Designing a minibinder against a putative molybdenum carrier protein from Spirosoma

Target sequence: MSFYPLERVISGGQTGIDQLGLEVARSLGIPTGGTAPKGYMTEDGPNQQLCDYGLIEHSSAKYPPRTRANVQQSDGTVLFGNLIGGTRQTLDFCVQERKPCCVNPNADQLRDWLVEYKIRTLNVAGNRMSGLSGEQLQQYRHVLTNALQQYAGSGR

Starting binder sequence: MKKIETKEDYKEAFKEYKKENPELELLQAYQAFYDIALEYLEEVGIDGYELIGDDAIYEELKKE

Predicted structure:
């Protein structure tokens, strides 16, 4: 069993998987952060609550620049959902930046991947809320919670 | 491939691709064609992420 603990979860702050990642991490006492578009923009408009999760603003209000920044600033990215739009773009940035990417894992797969690639800062990305069913969201929440539970309280 | 210079050009090109590949489910066809279109756009010097990277395009096509 590895003792290279996950230290931080980051995301871009978008609705859906981005915010789910922050919510799960906080519920487990894992430090959060990341880079949001200028104005903390999301599909639902500005979300100032992202500042409370430790996200900082990119100089650009567009999504792609901060998506690349989060990939660059992570040790690896987990993606949930259909590989279209911004989610596919995140995958492409992972390839371009030569960063590990874990796509649609179950909990055991994600746990093993975190250890294998020695992930200390995990970027969480995926579909927006508008592209997710409630059932998908619950499934992804379960995967994240179970995979990250072993790191609960790692910020202390 | 026909020239793709606008979002509408992309959507029309996808519809032809799907028609040529009727066995593919809509999502599968979209993902496959997205790859083809990105490569084309890169070759012709158009920013594919800007032109076709909008999540809404798939959702619009799904409604049609």
């Amino acid at each position: 069993m590895s003792f290279y603990p996950l230290e931080r979860v980051i995301s871009g702050g978008q609705t859906g998987i981005d915010q789910l990642g922050l919510e799960v991490a906080r519920s487990l006492g894992i430090p959060t952060g990341g880079t949001a578009p200028k104005g903390y923009m999301t599909e639902d408009g500005p979300n100032q609550q992202l500042c409370d999760y430790g996200l900082i603003e990119h100089s650009s209000a567009k999504y792609p620049p901060r998506t690349r920044a989060n990939v660059q600033q992570s040790d690896g990215t987990v993606l949930f959902g259909n590989l279209i739009g911004g989610t596919r773009q995140t995958l492409d940035f992972c390839v371009q930046e030569r960063k590990p990417c874990c796509v649609n894992p179950n909990a055991d797969q994600l746990r093993d991947w975190l250890v294998e690639y020695k992930i200390r800062t995990l970027n969480v990305a995926g579909n927006r809320m508008s592209g997710l069913s409630g059932e998908q969201l619950q499934q992804y929440r379960h995967v994240l919670t179970n995979a990250l539970q072993q790191y609960a309280g790692s910020g202390r | 491939m026909k020239k793709i210079e606008t979002k509408e050009d992309y959507k029309e090109a996808f519809k032809e691709y799907k028609k040529e590949n009727p066995e593919l489910e809509l999502l599968q066809a979209y993902q496959a064609f997205y790859d083809i279109a990105l490569e084309y756009l890169e070759e012709v010097g158009i920013d594919g992420y800007e032109l076709i990277g909008d999540d809404a395009i798939y959702e619009e096509l799904k409604k049609e």

Every structure and every effect on binding described here comes from computation, not from an experiment.

What is the predicted binding verdict on Q31N, Y49F and E50D in the starting binder? Result: Unfavorable, with weaker binding expected. These conservative replacements shorten side chains in helices 2 and 3 and remove a tyrosine hydroxyl. Neither the start nor this mutant can be placed reliably on the target, so contacts cannot explain the decline. The start remains the parent, the best design so far and the basis for the next mutant.

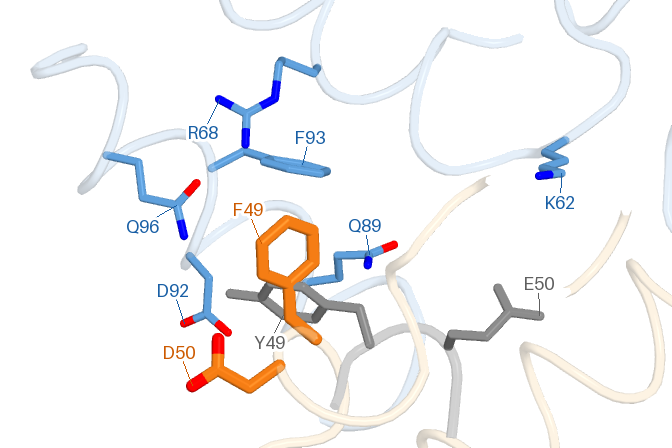
Y49F and E50D with target Lys62, Gln89 and Phe93, showing old side chains in gray, new ones in orange and target residues in blue. The close-ups each come from a single predicted structure, whose polar contacts are dashed; only those that persist from model to model count as bonds in the text.

If you tried L38K in the binder, what outcome would you anticipate? Result: A large predicted improvement. With leucine at this helix 2 position, the binder had no settled place on the target. Now Lys38 lies against target Asp92 and forms a salt bridge with it, something leucine cannot do. That pairing seems to outweigh the nearby like charge of target Arg88. This mutant becomes the parent.

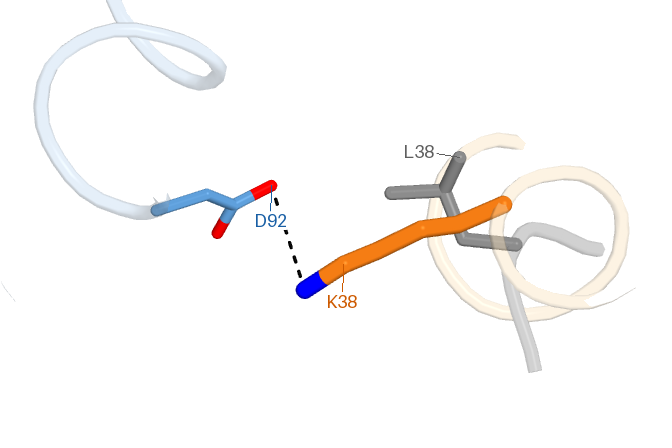
L38K with target Asp92.

Predict the outcome of Y49L, I52L and G53S on complex formation. Result: Complex formation is predicted to be favored. All three lie in binder helix 3. Like the tyrosine before it, Leu49 rests on target Pro64 and makes a backbone hydrogen bond with target Gln89. Leu52 still only grazes the target around Gly85. Ser53 keeps the backbone hydrogen bond to target Gly86 and adds packing against Gln89. The closer fit may help, but the credit cannot be divided, and all three replacements are carried forward.

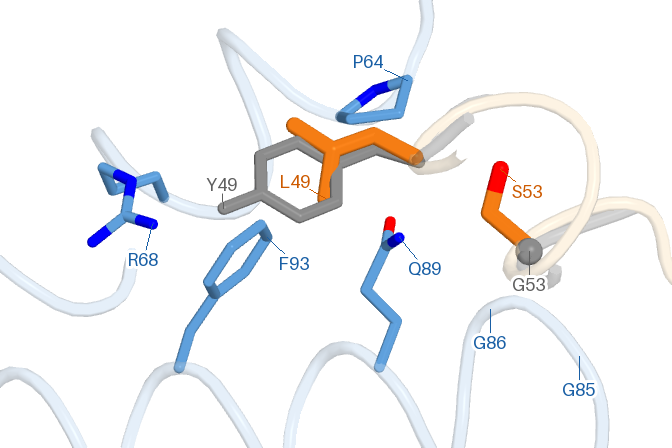
G53S and Y49L with target Pro64, Gly86 and Gln89.

Might the L27E, K38E and L49F mutant be expected to bind more poorly? Result: Yes, much poorer binding is expected, and no reliable pose remains. In the parent, Leu27 touches target Asn82, Leu49 covers target Pro64, and Lys38 pairs with target Asp92. A glutamate at 38 would turn that attraction into repulsion, a plausible cause, although the other replacements may contribute. The parent stays.

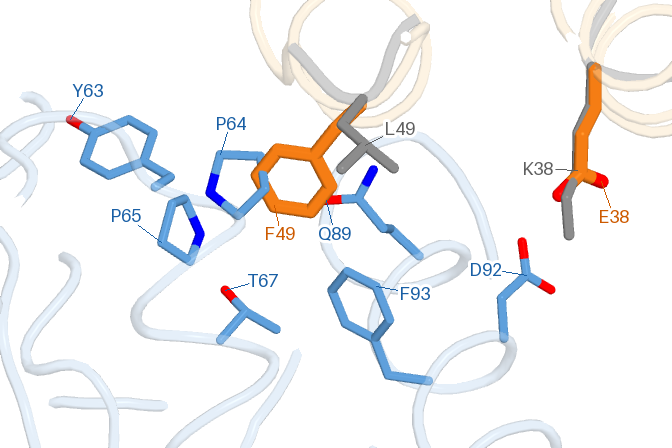
L49F and K38E overlaid on the parent's pose, with target Pro64, Gln89 and Asp92.

Is the predicted effect of Y34F, K38F and S53G on affinity positive, negative or null? Result: Strongly negative, with the binder's placement now uncertain. Binder Tyr34, in helix 2, packs against target Arg88 and Asp92 and hydrogen-bonds to the latter. Phenylalanines at 34 and 38 can supply neither that bond nor the salt bridge, which probably leaves the target's carboxylate poorly partnered. Gly53 also gives up the serine side chain. None is kept.

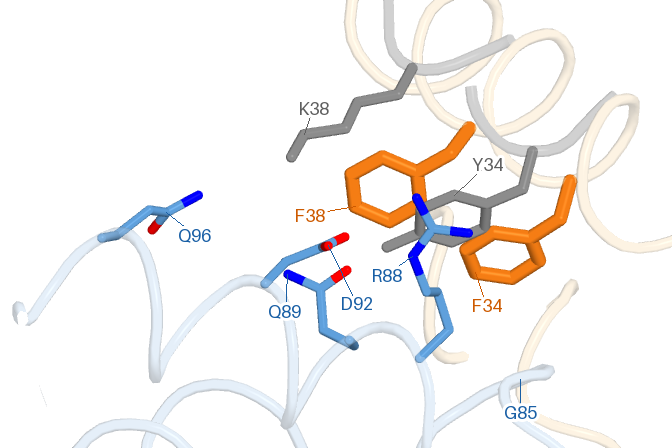
Y34F and K38F with target Arg88 and Asp92.

Would L27N, Q31E and L52F strengthen the binder's modelled grip? Result: No, the grip is predicted to weaken greatly, and the pose becomes unreliable. Binder Leu27 had packed against target Asn82, while Gln31 and Leu52 only brushed the target around residues 83 to 89. Such light contacts do not explain so large a loss. The parent is unchanged.

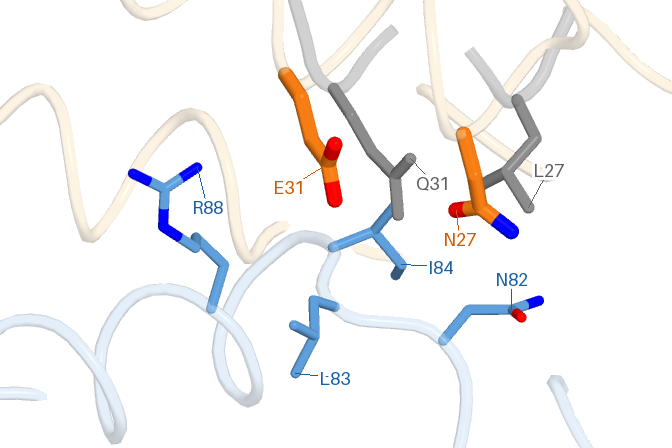
Q31E and L27N overlaid on the parent's pose, with target Asn82, Leu83, Ile84 and Arg88.

What is the predicted binding verdict on E50R? Result: Very unfavorable, with much weaker binding and no dependable pose. Glu50, in binder helix 3, lies along target Lys62 and forms a salt bridge with it. Arginine would put a positive charge beside that lysine. As the only replacement here, it suggests that the acid matters. The parent keeps Glu50.

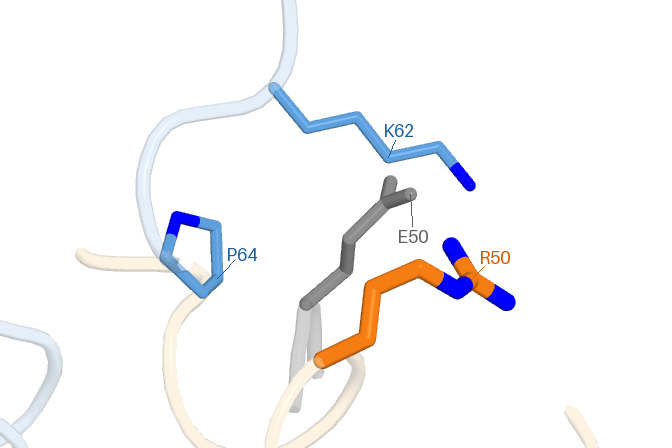
E50R with target Lys62 and Pro64.

If you tried L49V, L52Q and D55G, what would you anticipate? Result: A steep predicted decline, leaving the binding mode unresolved. Asp55, in binder helix 4, packs against target Ile84 and Arg128, hydrogen-bonds to the backbone of target Gly86 and forms a salt bridge with Arg128. Glycine has no side chain for any of this. Val49 might also reach target Pro64 less well, and Gln52 makes a marginal contact polar, so the blame may be shared. All are discarded.

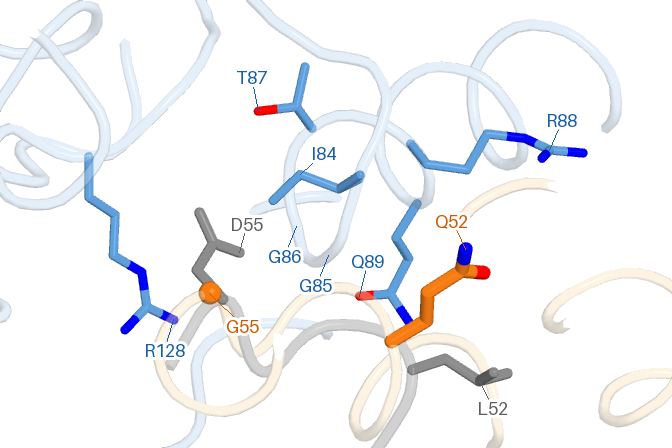
D55G and L52Q overlaid on the parent's pose, with target Ile84, Gly86, Gln89 and Arg128.

Predict the outcome of D55W on complex formation. Result: Complex formation is predicted to be strongly disfavored, and the binder has no clear placement. Tryptophan offers plenty of surface for packing, but it cannot replace the charge that pairs with target Arg128, and it may crowd the loop around target Gly86. Asp55 stays in the parent.

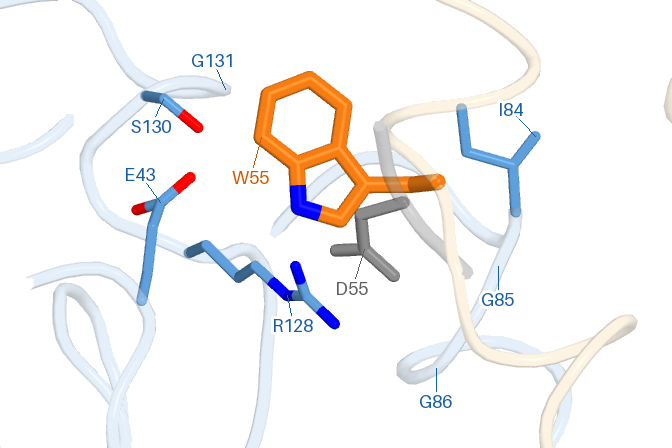
D55W with target Ile84, Gly86 and Arg128.

Might the L26F, A56S and E59R mutant be expected to bind more poorly? Result: No; it is predicted to bind better. Binder positions 26 (helix 2) and 56 (helix 4) make no lasting target contact before or after. In helix 4, Glu59 only skimmed target Ser130 and Gly131, whereas the longer Arg59 packs against Ser130. Elsewhere, binder Glu42 gains a hydrogen bond to target Gln96 and binder Ile46 meets target Lys62, while binder Leu27 leaves target Asn82. A small shift in seating may be at work, but no replacement can be singled out. This mutant is the new parent.

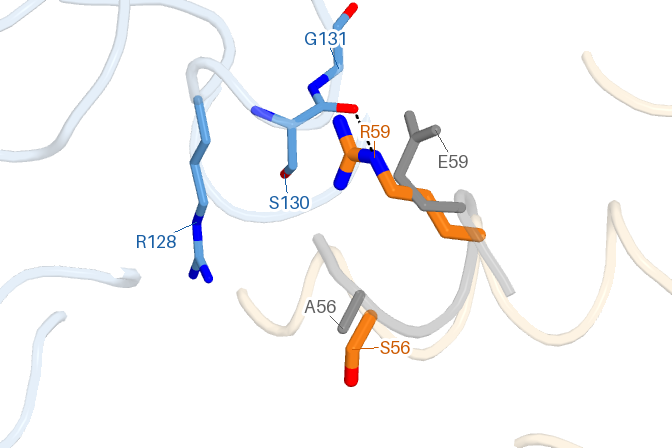
E59R and A56S with target Arg128, Ser130 and Gly131.

Is the predicted effect of Y34Q, D55Y and R59L on affinity positive, negative or null? Result: Sharply negative, with no trustworthy pose. Gln34 lacks the ring that lay against target Arg88 and Asp92, and Leu59 shortens the side chain that reached target Ser130. Tyr55 removes the acid facing target Arg128, and the earlier tryptophan mutant suggests that an aromatic there could be damaging enough by itself. The parent stands.

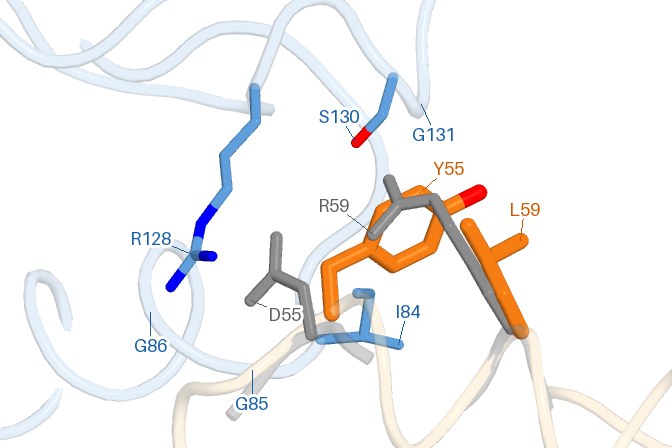
D55Y and R59L overlaid on the parent's pose, with target Gly86, Arg128 and Ser130.

Would Q31E, K38A and E42Q strengthen the modelled grip? Result: No, it is predicted to be far weaker. The binder still docks, but helix 2 loses several polar links. Gln31 had hydrogen-bonded to the backbone of target Leu83, while Glu31, with no side-chain donor, makes only glancing contact. Ala38 loses the salt bridge to target Asp92. Gln42 removes a like charge near Asp92 but also loses the bond to target Gln96. Binder Leu27 regains target Asn82, yet binder Ile46 and Asp55 lose packing on target Pro64 and Ile84, respectively. The mutant is dropped.

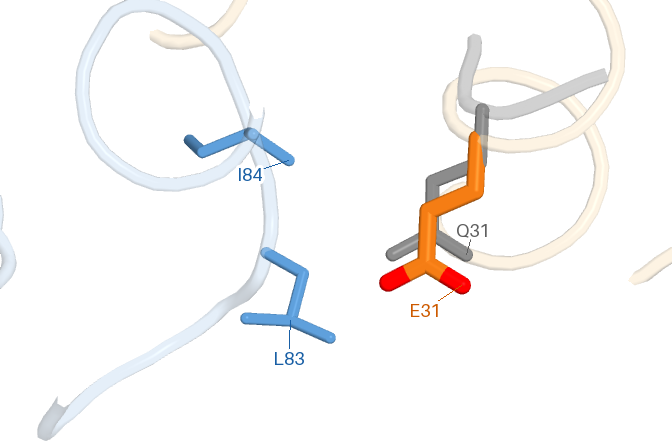
Q31E with target Leu83 and Ile84.

What is the predicted binding verdict on D55T? Result: Very unfavorable, with much weaker binding and an uncertain pose. Threonine is small and polar, so bulk alone seems not to account for the losses at this position. More likely, the site needs a carboxylate that can both pair with target Arg128 and accept a hydrogen bond from the backbone of target Gly86. Asp55 is retained.

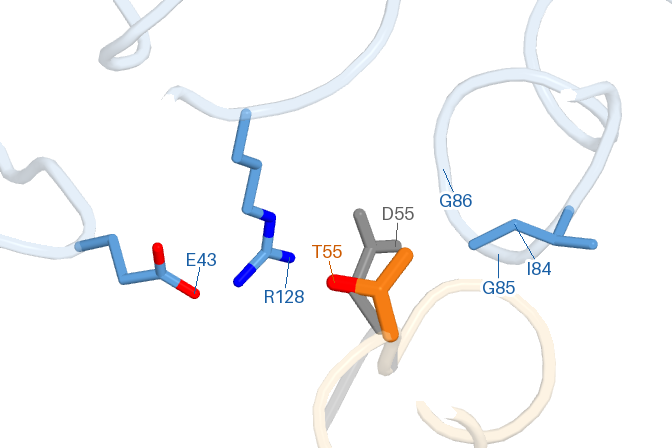
D55T overlaid on the parent's pose, with target Ile84, Gly86 and Arg128.

If you tried E50Y, what would you anticipate? Result: A large predicted decline. Binder Glu50 packed against target Lys62 and Pro64 and paired with the lysine's charge, but Tyr50 makes no persistent contact. Binder Gln31 and Glu42 also lose their hydrogen bonds to target Leu83 and Gln96. Since tyrosine is neutral, losing the salt bridge appears costly even without added repulsion. The parent is kept.

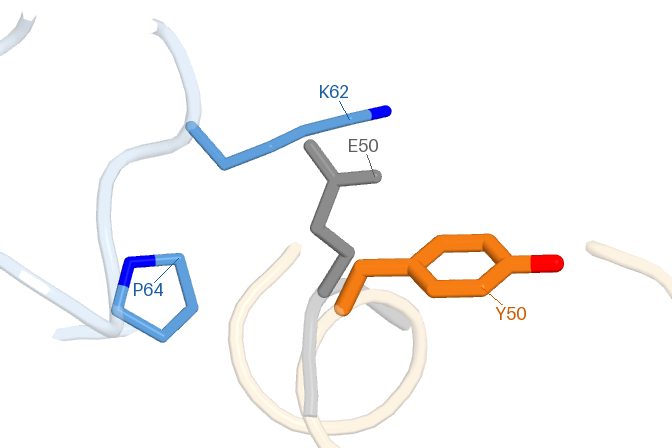
E50Y with target Lys62 and Pro64.

Predict the outcome of D35S, S53G and R59I on complex formation. Result: It is predicted to be heavily disfavored, with no settled pose. Serine cannot maintain the salt bridge from Asp35, in binder helix 2, to target Arg88. Glycine may loosen the backbone at 53, which in this parent hydrogen-bonds to target Gly86 and Arg128, and Ile59 may fall short of target Ser130. Their effects cannot be separated, and none is adopted.

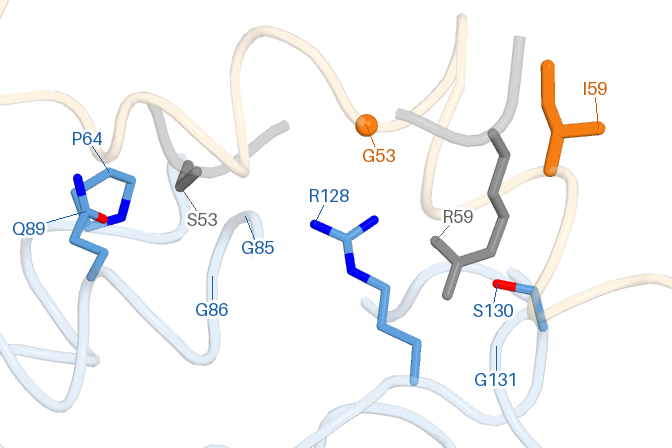
S53G and R59I overlaid on the parent's pose, with target Gly86, Arg128 and Ser130.

Might the K38F, L49Y and S53G mutant be expected to bind more poorly? Result: Yes, poorer binding is expected, though the binder still docks. Tyr49 keeps leucine's contacts, adds packing on target Gln89 and Phe93, and hydrogen-bonds to target Gln96. However, Phe38 makes no stable contact, and Gly53 loses the bond to target Gly86. Binder Tyr34 switches its hydrogen bond from target Asp92 to Gln89, and binder Glu42 lets go of Gln96. The added contacts apparently do not repay these losses, so the parent stays.

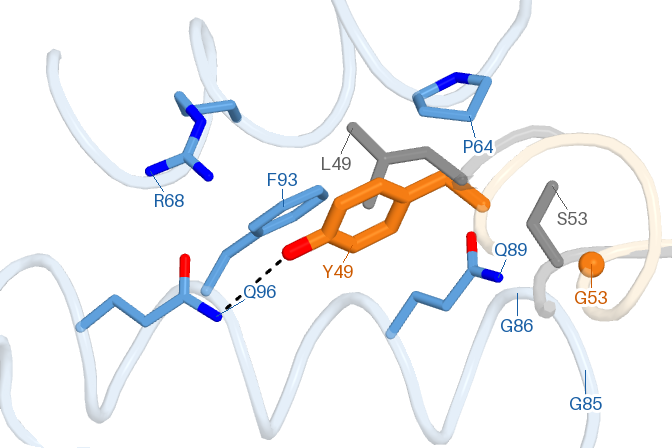
L49Y and S53G with target Pro64, Gly86, Gln89, Phe93 and Gln96.

Is the predicted effect of Y34L, E50K and S53D on affinity positive, negative or null? Result: Strongly negative, and the pose is no longer reliable. Leu34 cannot hydrogen-bond to target Asp92, and Asp53 brings a charge close to the target's backbone at Gly86. Lys50 would face target Lys62 with a like charge, echoing the arginine tried there. Any of these could contribute, and none is kept.

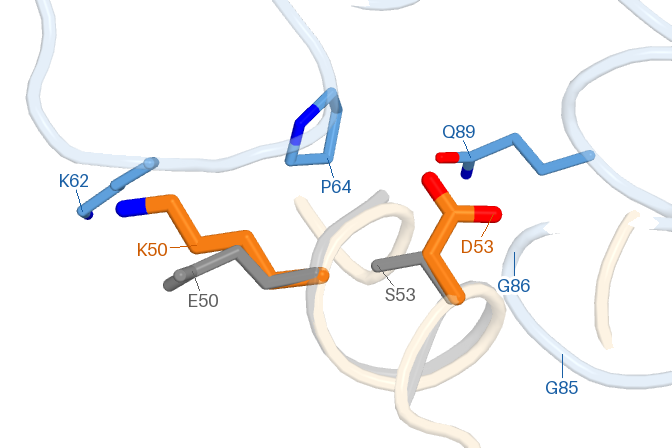
S53D and E50K overlaid on the parent's pose, with target Lys62, Gly86 and Gln89.

Would Q31Y, K38N and L49Y strengthen the modelled grip? Result: No, it is predicted to weaken greatly, with no convincing placement. Tyr31 replaces the amide that bonded to the backbone of target Leu83, and the short, neutral Asn38 cannot form a salt bridge with target Asp92. Tyr49 has sat against target Pro64 in other docked designs, so the helix 2 replacements are the likelier causes. The parent stands.

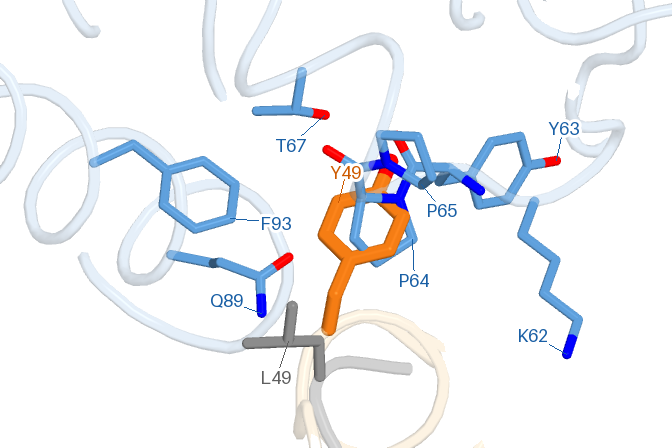
L49Y overlaid on the parent's pose, with target Pro64, Gln89 and Phe93.

The best design overall carries L38K, then Y49L, I52L and G53S, then L26F, A56S and E59R. It is predicted to bind far better than the start, with a confidently modelled interface.

Final binder sequence: MKKIETKEDYKEAFKEYKKENPELEFLQAYQAFYDIAKEYLEEVGIDGLELLSDDSIYRELKKE

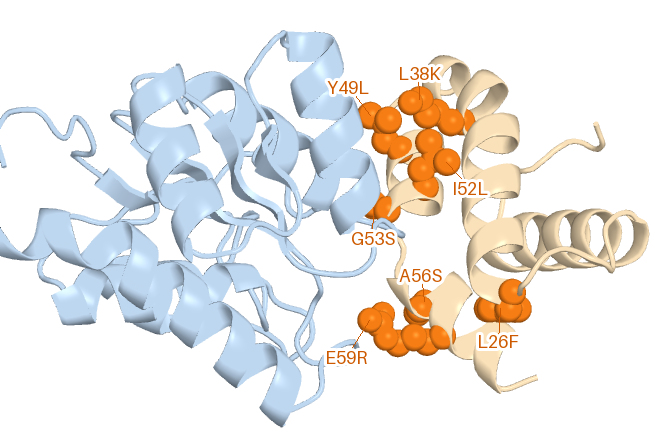
The final complex, with the target in pale blue, the binder in pale orange and side chains that differ from the start as orange spheres.

What does this target want from a binder? Above all, the predictions favor matched charges: binder Lys38 for target Asp92, Glu50 for target Lys62, and Asp55 for target Arg128 and the Gly86 backbone. Each is supported by replacements made alone. Binder Asp35 and Asp47 add salt bridges to target Arg88 and Lys62, though neither was tested by itself.

With less certainty, the predictions favor a ring with a hydroxyl at binder position 34, a glutamine at 31 for the target's Leu83 backbone, Glu42 for target Gln96, serine at 53 beside target Gly86, and arginine at 59 against target Ser130. Packing in the model comes from binder Ile46 and Leu49 on target Pro64, and binder Tyr30 and Tyr58 on target Ile84. The predictions argue against reversing or neutralizing the charges at 38, 50 and 55, and against trading them for aromatic bulk.